# Side-chain replacements in a nanobody against a TfoX domain

The target, a TfoX N-terminal domain-containing protein from Euzebya: MGEKGARLTADATARAEQLVEEWQPLGPVTSKKMFGGHGIFHDGSMFGMVDSKADVFLKARGEDSRVFEDAGSTKHGRMPYWSVPPTVADDEALLREWAQHAIDGIDR

The starting binder, a nanobody: QVQLQESGGGLVQAGGSLRLSCAASGSIAGIDMIGWYRQAPGKQREFVAISFDGRTDYAGSVKGRFTISRDNAKNTVYLQMNSLEPEDTAVYYCNVETEYREYWGQGTQVTVSA

Predicted starting complex, target first:
Amino acid sequence: MGEKGARLTADATARAEQLVEEWQPLGPVTSKKMFGGHGIFHDGSMFGMVDSKADVFLKARGEDSRVFEDAGSTKHGRMPYWSVPPTVADDEALLREWAQHAIDGIDR
Amino acid sequence: QVQLQESGGGLVQAGGSLRLSCAASGSIAGIDMIGWYRQAPGKQREFVAISFDGRTDYAGSVKGRFTISRDNAKNTVYLQMNSLEPEDTAVYYCNVETEYREYWGQGTQVTVSA
Repeated sequence: MGEKGARLTADATARAEQLVEEWQPLGPVTSKKMFGGHGIFHDGSMFGMVDSKADVFLKARGEDSRVFEDAGSTKHGRMPYWSVPPTVADDEALLREWAQHAIDGIDR
Repeated sequence: QVQLQESGGGLVQAGGSLRLSCAASGSIAGIDMIGWYRQAPGKQREFVAISFDGRTDYAGSVKGRFTISRDNAKNTVYLQMNSLEPEDTAVYYCNVETEYREYWGQGTQVTVSA
């Protein structure tokens, strides 16, 4: 139990660090630990999450959520955070496009 | 539509305590995600505390010293800040995230002197 939990937490940390590094072209992207995973911020505004299982979620509301719905994403409860399907999550360039979409929605 | 107003900031000596309040103009009972952020001069705004779906978490630098809470009957979110350090000096903002909108308060200044 402890070894498996520690491995999942390490995987989530590694994923968050990878995304922060890969997403620097989008602007000042940082991460902070929370709930066994990480919140992902652009210029201090949260736009994404990496959960304890290293799954990626991105923020979208209203019309901005259509790209997620069309891809089969699911919303995290009542929060405006949407799962990223494996086909997007495993494609670095496409995932960066989706991250930019979430960041653009912050200003809306 | 919800408006948020923070209060309870001020000047305090290191080691002291403050309780910040964030009064909402409407009901917060159905809101699942609330938080506190802070911004020091010349720095980016940073996460301090979050309450989500009955769970709470904190930035590492404040864990054990700060406590977020809410009183739904009073439509108020609180941040209890104990063992304050000069590094806690910042403008503190409350944040409420709903399915439809994100709300921010105007901020309250906390200044911790040595």

All structures and binding outcomes described here were computed, not measured. Residues are numbered sequentially along each chain, without an antibody numbering scheme.

The site spanned strands and loops of the target, with a hydrophobic patch (M34, F35, F41, M46, M49, M79) and a basic region (K59, R61, K75, R78). At the start, the binder's M33 in CDR1, F47 in the framework and several CDR2 residues covered the patch, while glutamates in CDR3 faced the basic region. Each mutant was built from and compared with the best design so far, called the reference.

## 1. E102V

There was reason to expect that E102V would make binding neither stronger nor weaker. This CDR3 glutamate had formed a salt bridge with target K59, whereas valine lay against target D107. Contacts with the hydrophobic patch also shifted. The bridge appeared dispensable, or its loss was offset, and the starting design remained the reference.

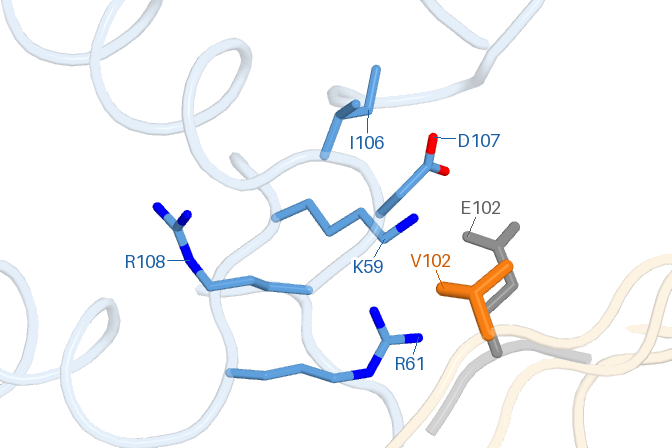
E102V beside target K59, R61 and D107, with the old side chain gray, the new one orange and target residues blue. Dashes in these pictures mark polar contacts in a single prediction; only those that persist from model to model count as bonds in the text.

## 2. D57F + E99Y

Under D57F + E99Y, interaction with the target was predicted to be strongly disfavoured, and no reliable binding arrangement emerged. In CDR2, D57 had rested against target M34 and F35 and hydrogen-bonded to the F35 backbone. In CDR3, E99 had paired with target K75. Phenylalanine cannot make that hydrogen bond and tyrosine lacks the charge, so either loss could have mattered.

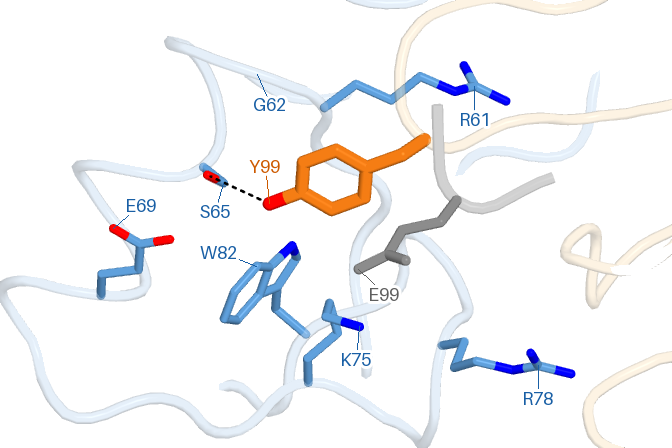
E99Y, with target residues including R61, K75 and R78.

## 3. E99Y + Y100D

Within the binder, E99Y + Y100D decreased the predicted affinity. Y99 still touched target K75, but without the salt bridge or the backbone hydrogen bond to target R61. Position 100 only grazed R61 with either side chain, making E99Y the likelier cause. Because this mutant still docked, D57F probably contributed to the previous result.

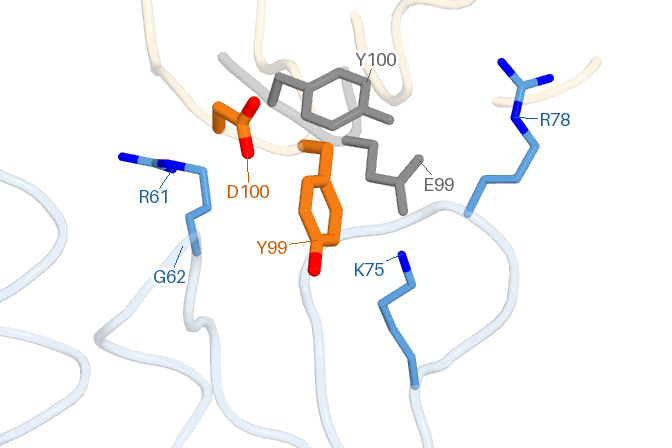
E99Y + Y100D near target R61, K75 and R78.

## 4. F52M + T56S

There was reason to expect that F52M + T56S would strengthen binding, and this mutant became the reference. In CDR2, F52 had contacted target F35, H76 and M79; methionine exchanged H76 for M49. Position 56 stayed at the edge of target F35. Elsewhere, binder M33 reached target Y81, and binder Q44 hydrogen-bonded to target D43. A flexible methionine may fit this patch better than a rigid ring, although neither replacement was tested alone.

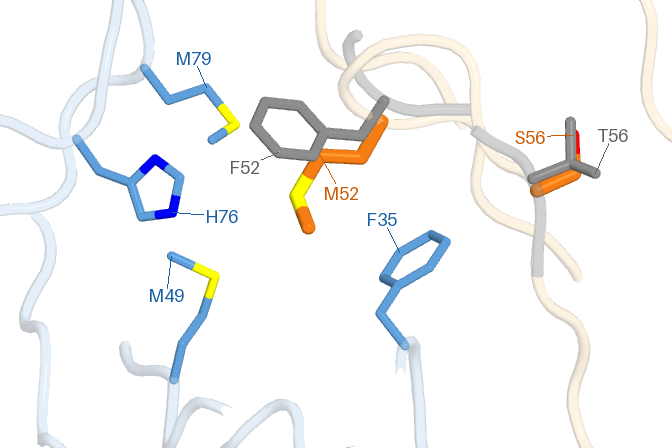
F52M + T56S with target F35, M49, H76 and M79.

## 5. T98S

With T98S, the modelled interaction was disfavoured. Both residues hydrogen-bonded to target R61 through the CDR3 backbone, and binder E97 even gained contact with R61. The contacts did not explain the decline.

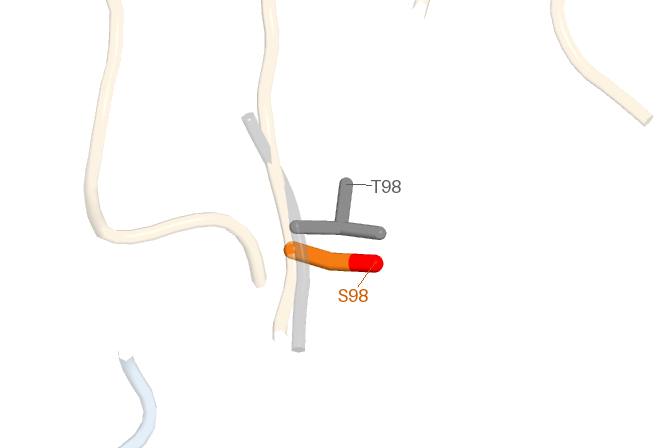
T98S, with no target residue near enough to be drawn.

## 6. I50V + E97T + Y100L

The I50V + E97T + Y100L change lowered the binder's computed affinity. In CDR2, the shorter V50 kept target F35 but lost M34. In CDR3, T97 still touched target P80 but gave up the salt bridges to K59 and R61, while position 100 stayed peripheral. New bonds from binder R101 and E102 to target R61 apparently did not compensate. Both the lost charge and the reduced hydrophobic contact were plausible causes.

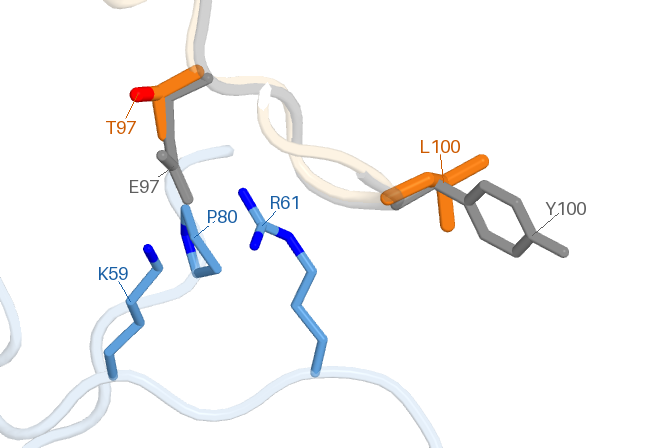
E97T + Y100L near target K59, R61 and P80.

## 7. T98V + R101N

T98V + R101N was expected to make binding much weaker, and the complex could not be modelled with confidence. T98 had bonded to target R61 through its backbone, and R101 had only brushed that residue. Valine retains the backbone groups, so the contacts gave no clear explanation. CDR3 may have changed shape.

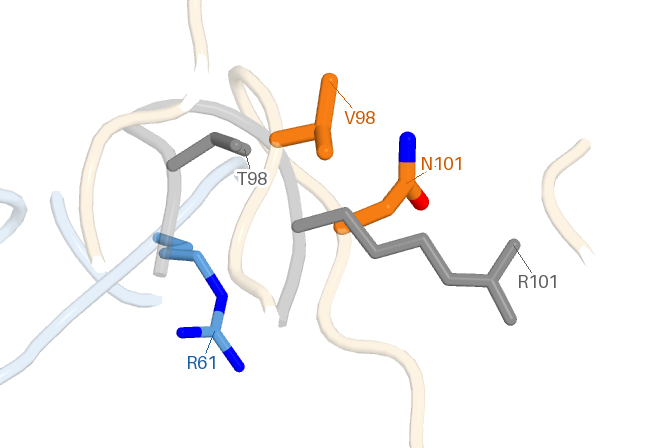
T98V + R101N beside target R61.

## 8. R55W + D57W

Under R55W + D57W, the predicted interaction was strongly disfavoured, leaving no dependable placement on the target. Both CDR2 residues had lain against target F35. Tryptophans might seem suited to a hydrophobic patch, but their bulk probably crowded this loop, and the aspartate that bonded to the F35 backbone was gone.

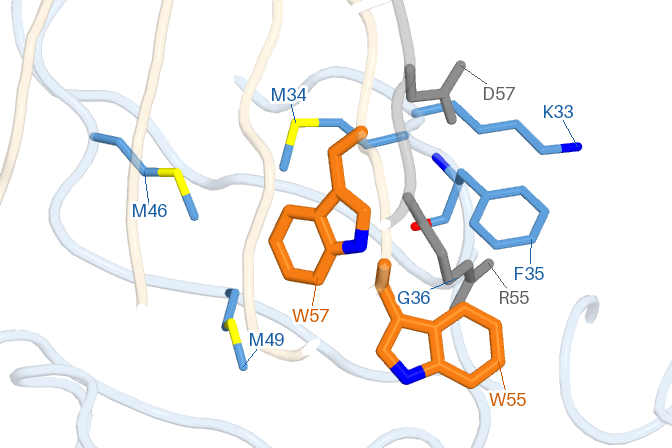
R55W + D57W with target residues including M34, F35 and M46.

## 9. S56G + D57Y + E99A

The S56G + D57Y + E99A change sharply decreased the expected affinity, with no convincing complex. S56 had been marginal to the interface, but D57 had bonded to the target F35 backbone and E99 to target K75. Every mutant with an aromatic residue at 57 had now fared this way, which suggested a need for aspartate, though other replacements were always present.

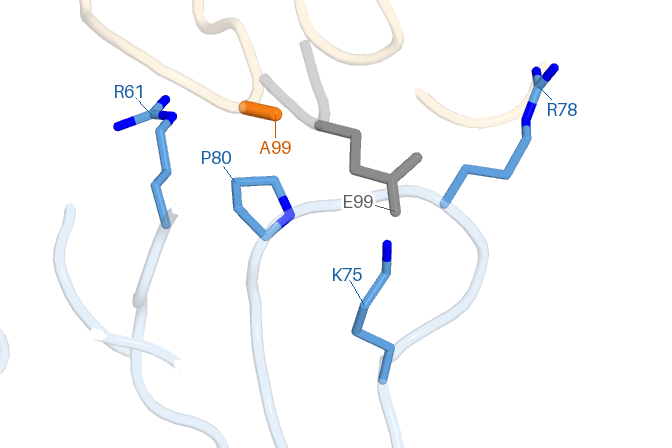
E99A near target R61, K75, R78 and P80.

## 10. E102G

There was reason to expect that E102G would make binding stronger, and it was carried into the reference. The salt bridge to target K59 disappeared, glycine came only faintly into contact with target R61 and R108, and binder E97 lost contact with target P80. These contacts did not explain the gain. Since valine had removed the same charge without benefit, glycine's small size or backbone freedom may have let CDR3 settle better.

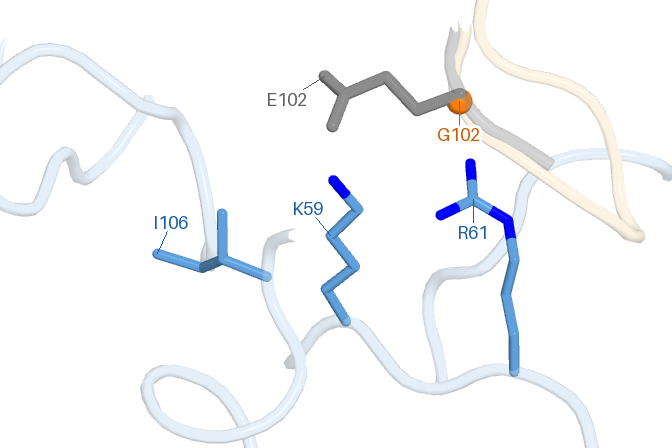
E102G with target K59, R61 and I106.

## 11. I50L + R55M

With I50L + R55M, interaction was predicted to be disfavoured. Both new side chains still met target F35, but L50 lost M34, as V50 had. Isoleucine's particular shape may be needed to reach both residues, although R55M could also have contributed.

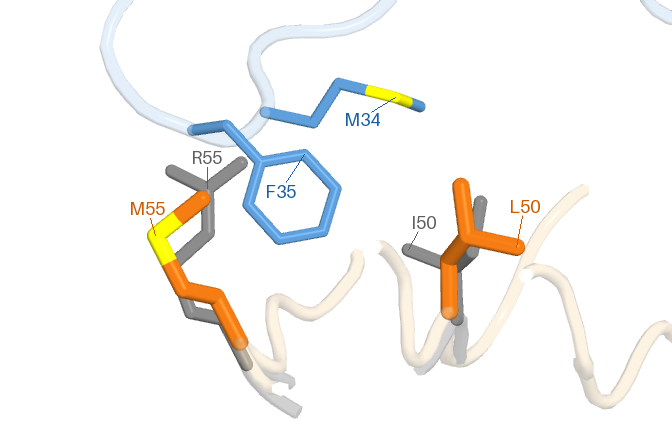
I50L + R55M against target M34 and F35.

## 12. A59I + T98S + R101W

Within the binder, A59I + T98S + R101W increased the predicted affinity, and all were kept in the new reference. In CDR2, A59 had made no consistent contact, whereas isoleucine reached target K32, whose long hydrocarbon stem can suit a nonpolar neighbour. Positions 98 and 101 retained their backbone hydrogen bonds to target R61. T98S alone had been unfavourable earlier, so either its partners outweighed it or its effect depended on context.

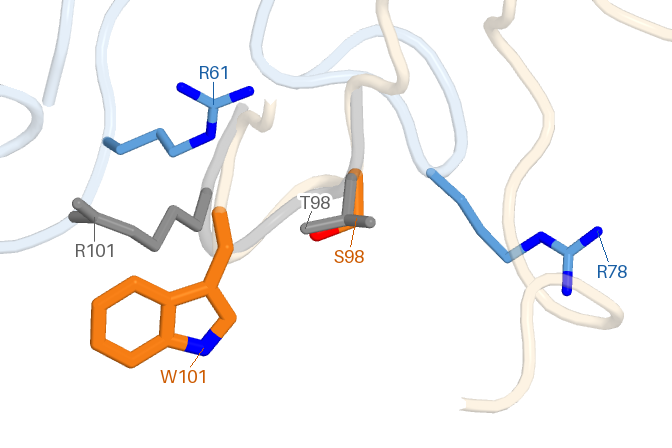
T98S + R101W near target R61 and R78.

## 13. M52I + W101A + G102E

M52I + W101A + G102E was expected to weaken binding greatly. I52 kept target F35 and M79 but lost M49, and A101 lost the backbone bond to target R61. E102 formed salt bridges with target K59 and R61, yet binder M33 lost target M46, binder I50 lost target M34, and binder E99 lost its backbone bond to target R78. The added bridges apparently did not offset a looser fit elsewhere.

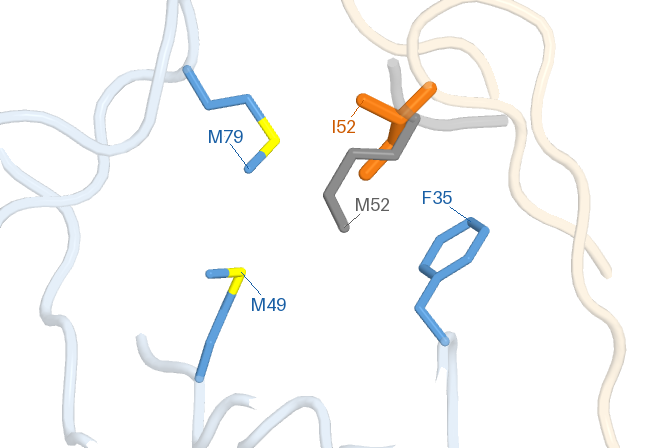
M52I with target F35, M49 and M79.

## 14. E97Y

Under E97Y, the computed interaction was strongly disfavoured, and no trustworthy docked structure resulted. E97 had bridged target K59 and R61. This lone replacement showed how much the position mattered: a bulky, neutral ring presumably both removed the charge pairing and crowded the site.

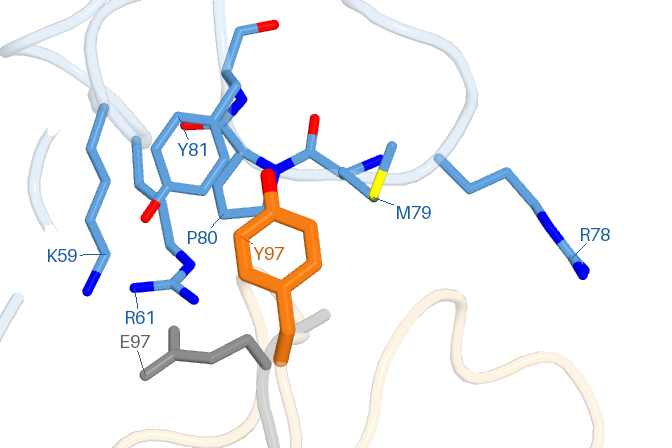
E97Y laid onto the earlier design's pose, with target residues including K59, R61 and P80.

## 15. E97D

The E97D change decreased the modelled affinity. Aspartate kept the salt bridges to target K59 and R61, but the binder's framework Y37 lost contact with target F41. Charge alone was therefore not enough. The shorter side chain may have shifted the binder in order to reach its partners.

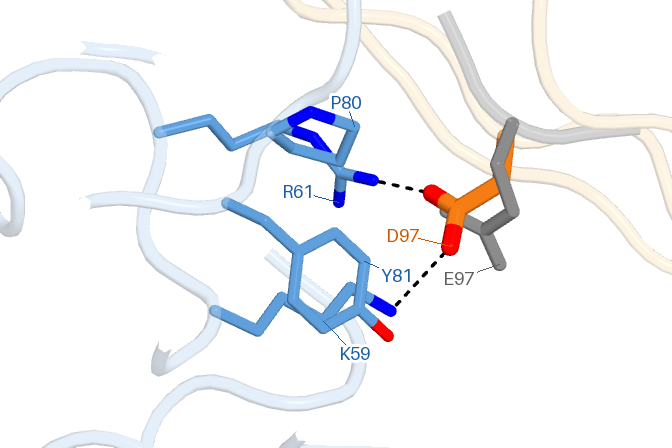
E97D near target K59, R61, P80 and Y81.

## 16. G102E

There was reason to expect that G102E would make binding much weaker. Glutamate bridged target K59 and R61, but binder M33, I50 and M52 lost target M46, M34 and M49, respectively. Those bridges may have pulled the binder away from the hydrophobic patch. This replacement alone could thus account for much of the decline in mutant 13.

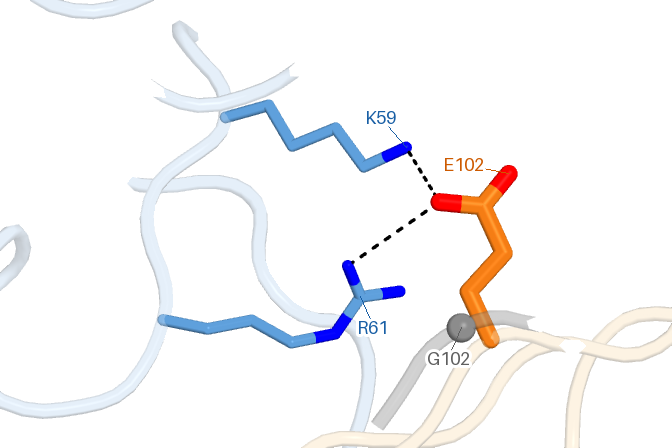
G102E beside target K59 and R61.

## What the target wants from a binder

The best design was mutant 12, which carried F52M + T56S + A59I + T98S + R101W + E102G: QVQLQESGGGLVQAGGSLRLSCAASGSIAGIDMIGWYRQAPGKQREFVAISMDGRSDYIGSVKGRFTISRDNAKNTVYLQMNSLEPEDTAVYYCNVESEYWGYWGQGTQVTVSA

It was predicted to bind far better than the starting nanobody, with moderate confidence in the modelled interface.

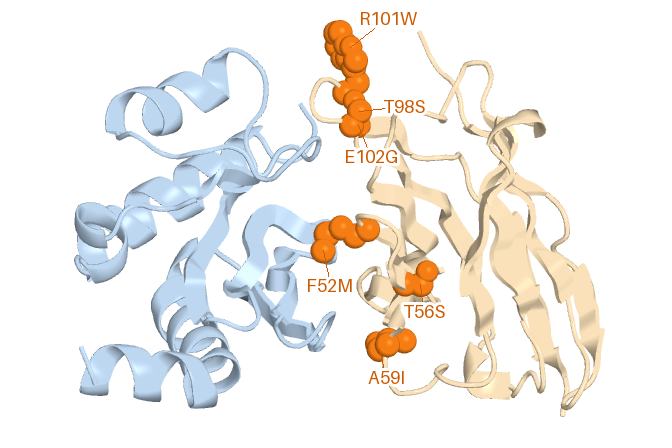
The final complex, with the target pale blue, the binder pale orange and side chains that differ from the start as orange spheres.

On the hydrophobic patch, the predictions favoured well-fitted nonpolar side chains: isoleucine at binder position 50 against target M34 and F35, and flexible methionine at 52 against target F35, M49 and M79. Binder M33, Y37 and F47, which were never varied, completed this cover, and I59 extended it to target K32. Aspartate at 57 supplied a hydrogen bond to the target F35 backbone.

In the basic region, they favoured glutamate at binder position 97, for its charge and reach toward target K59 and R61, and glutamate at 99 toward target K75. Binder S98 and W101 held target R61 through their backbones, and glycine was preferred at 102.

The predictions argued against shortening or enlarging E97, against glutamate at 102 and, less directly, against aromatic residues at 57 or removing the charge at 99. An extra salt bridge was no advantage when it came with lost hydrophobic contact.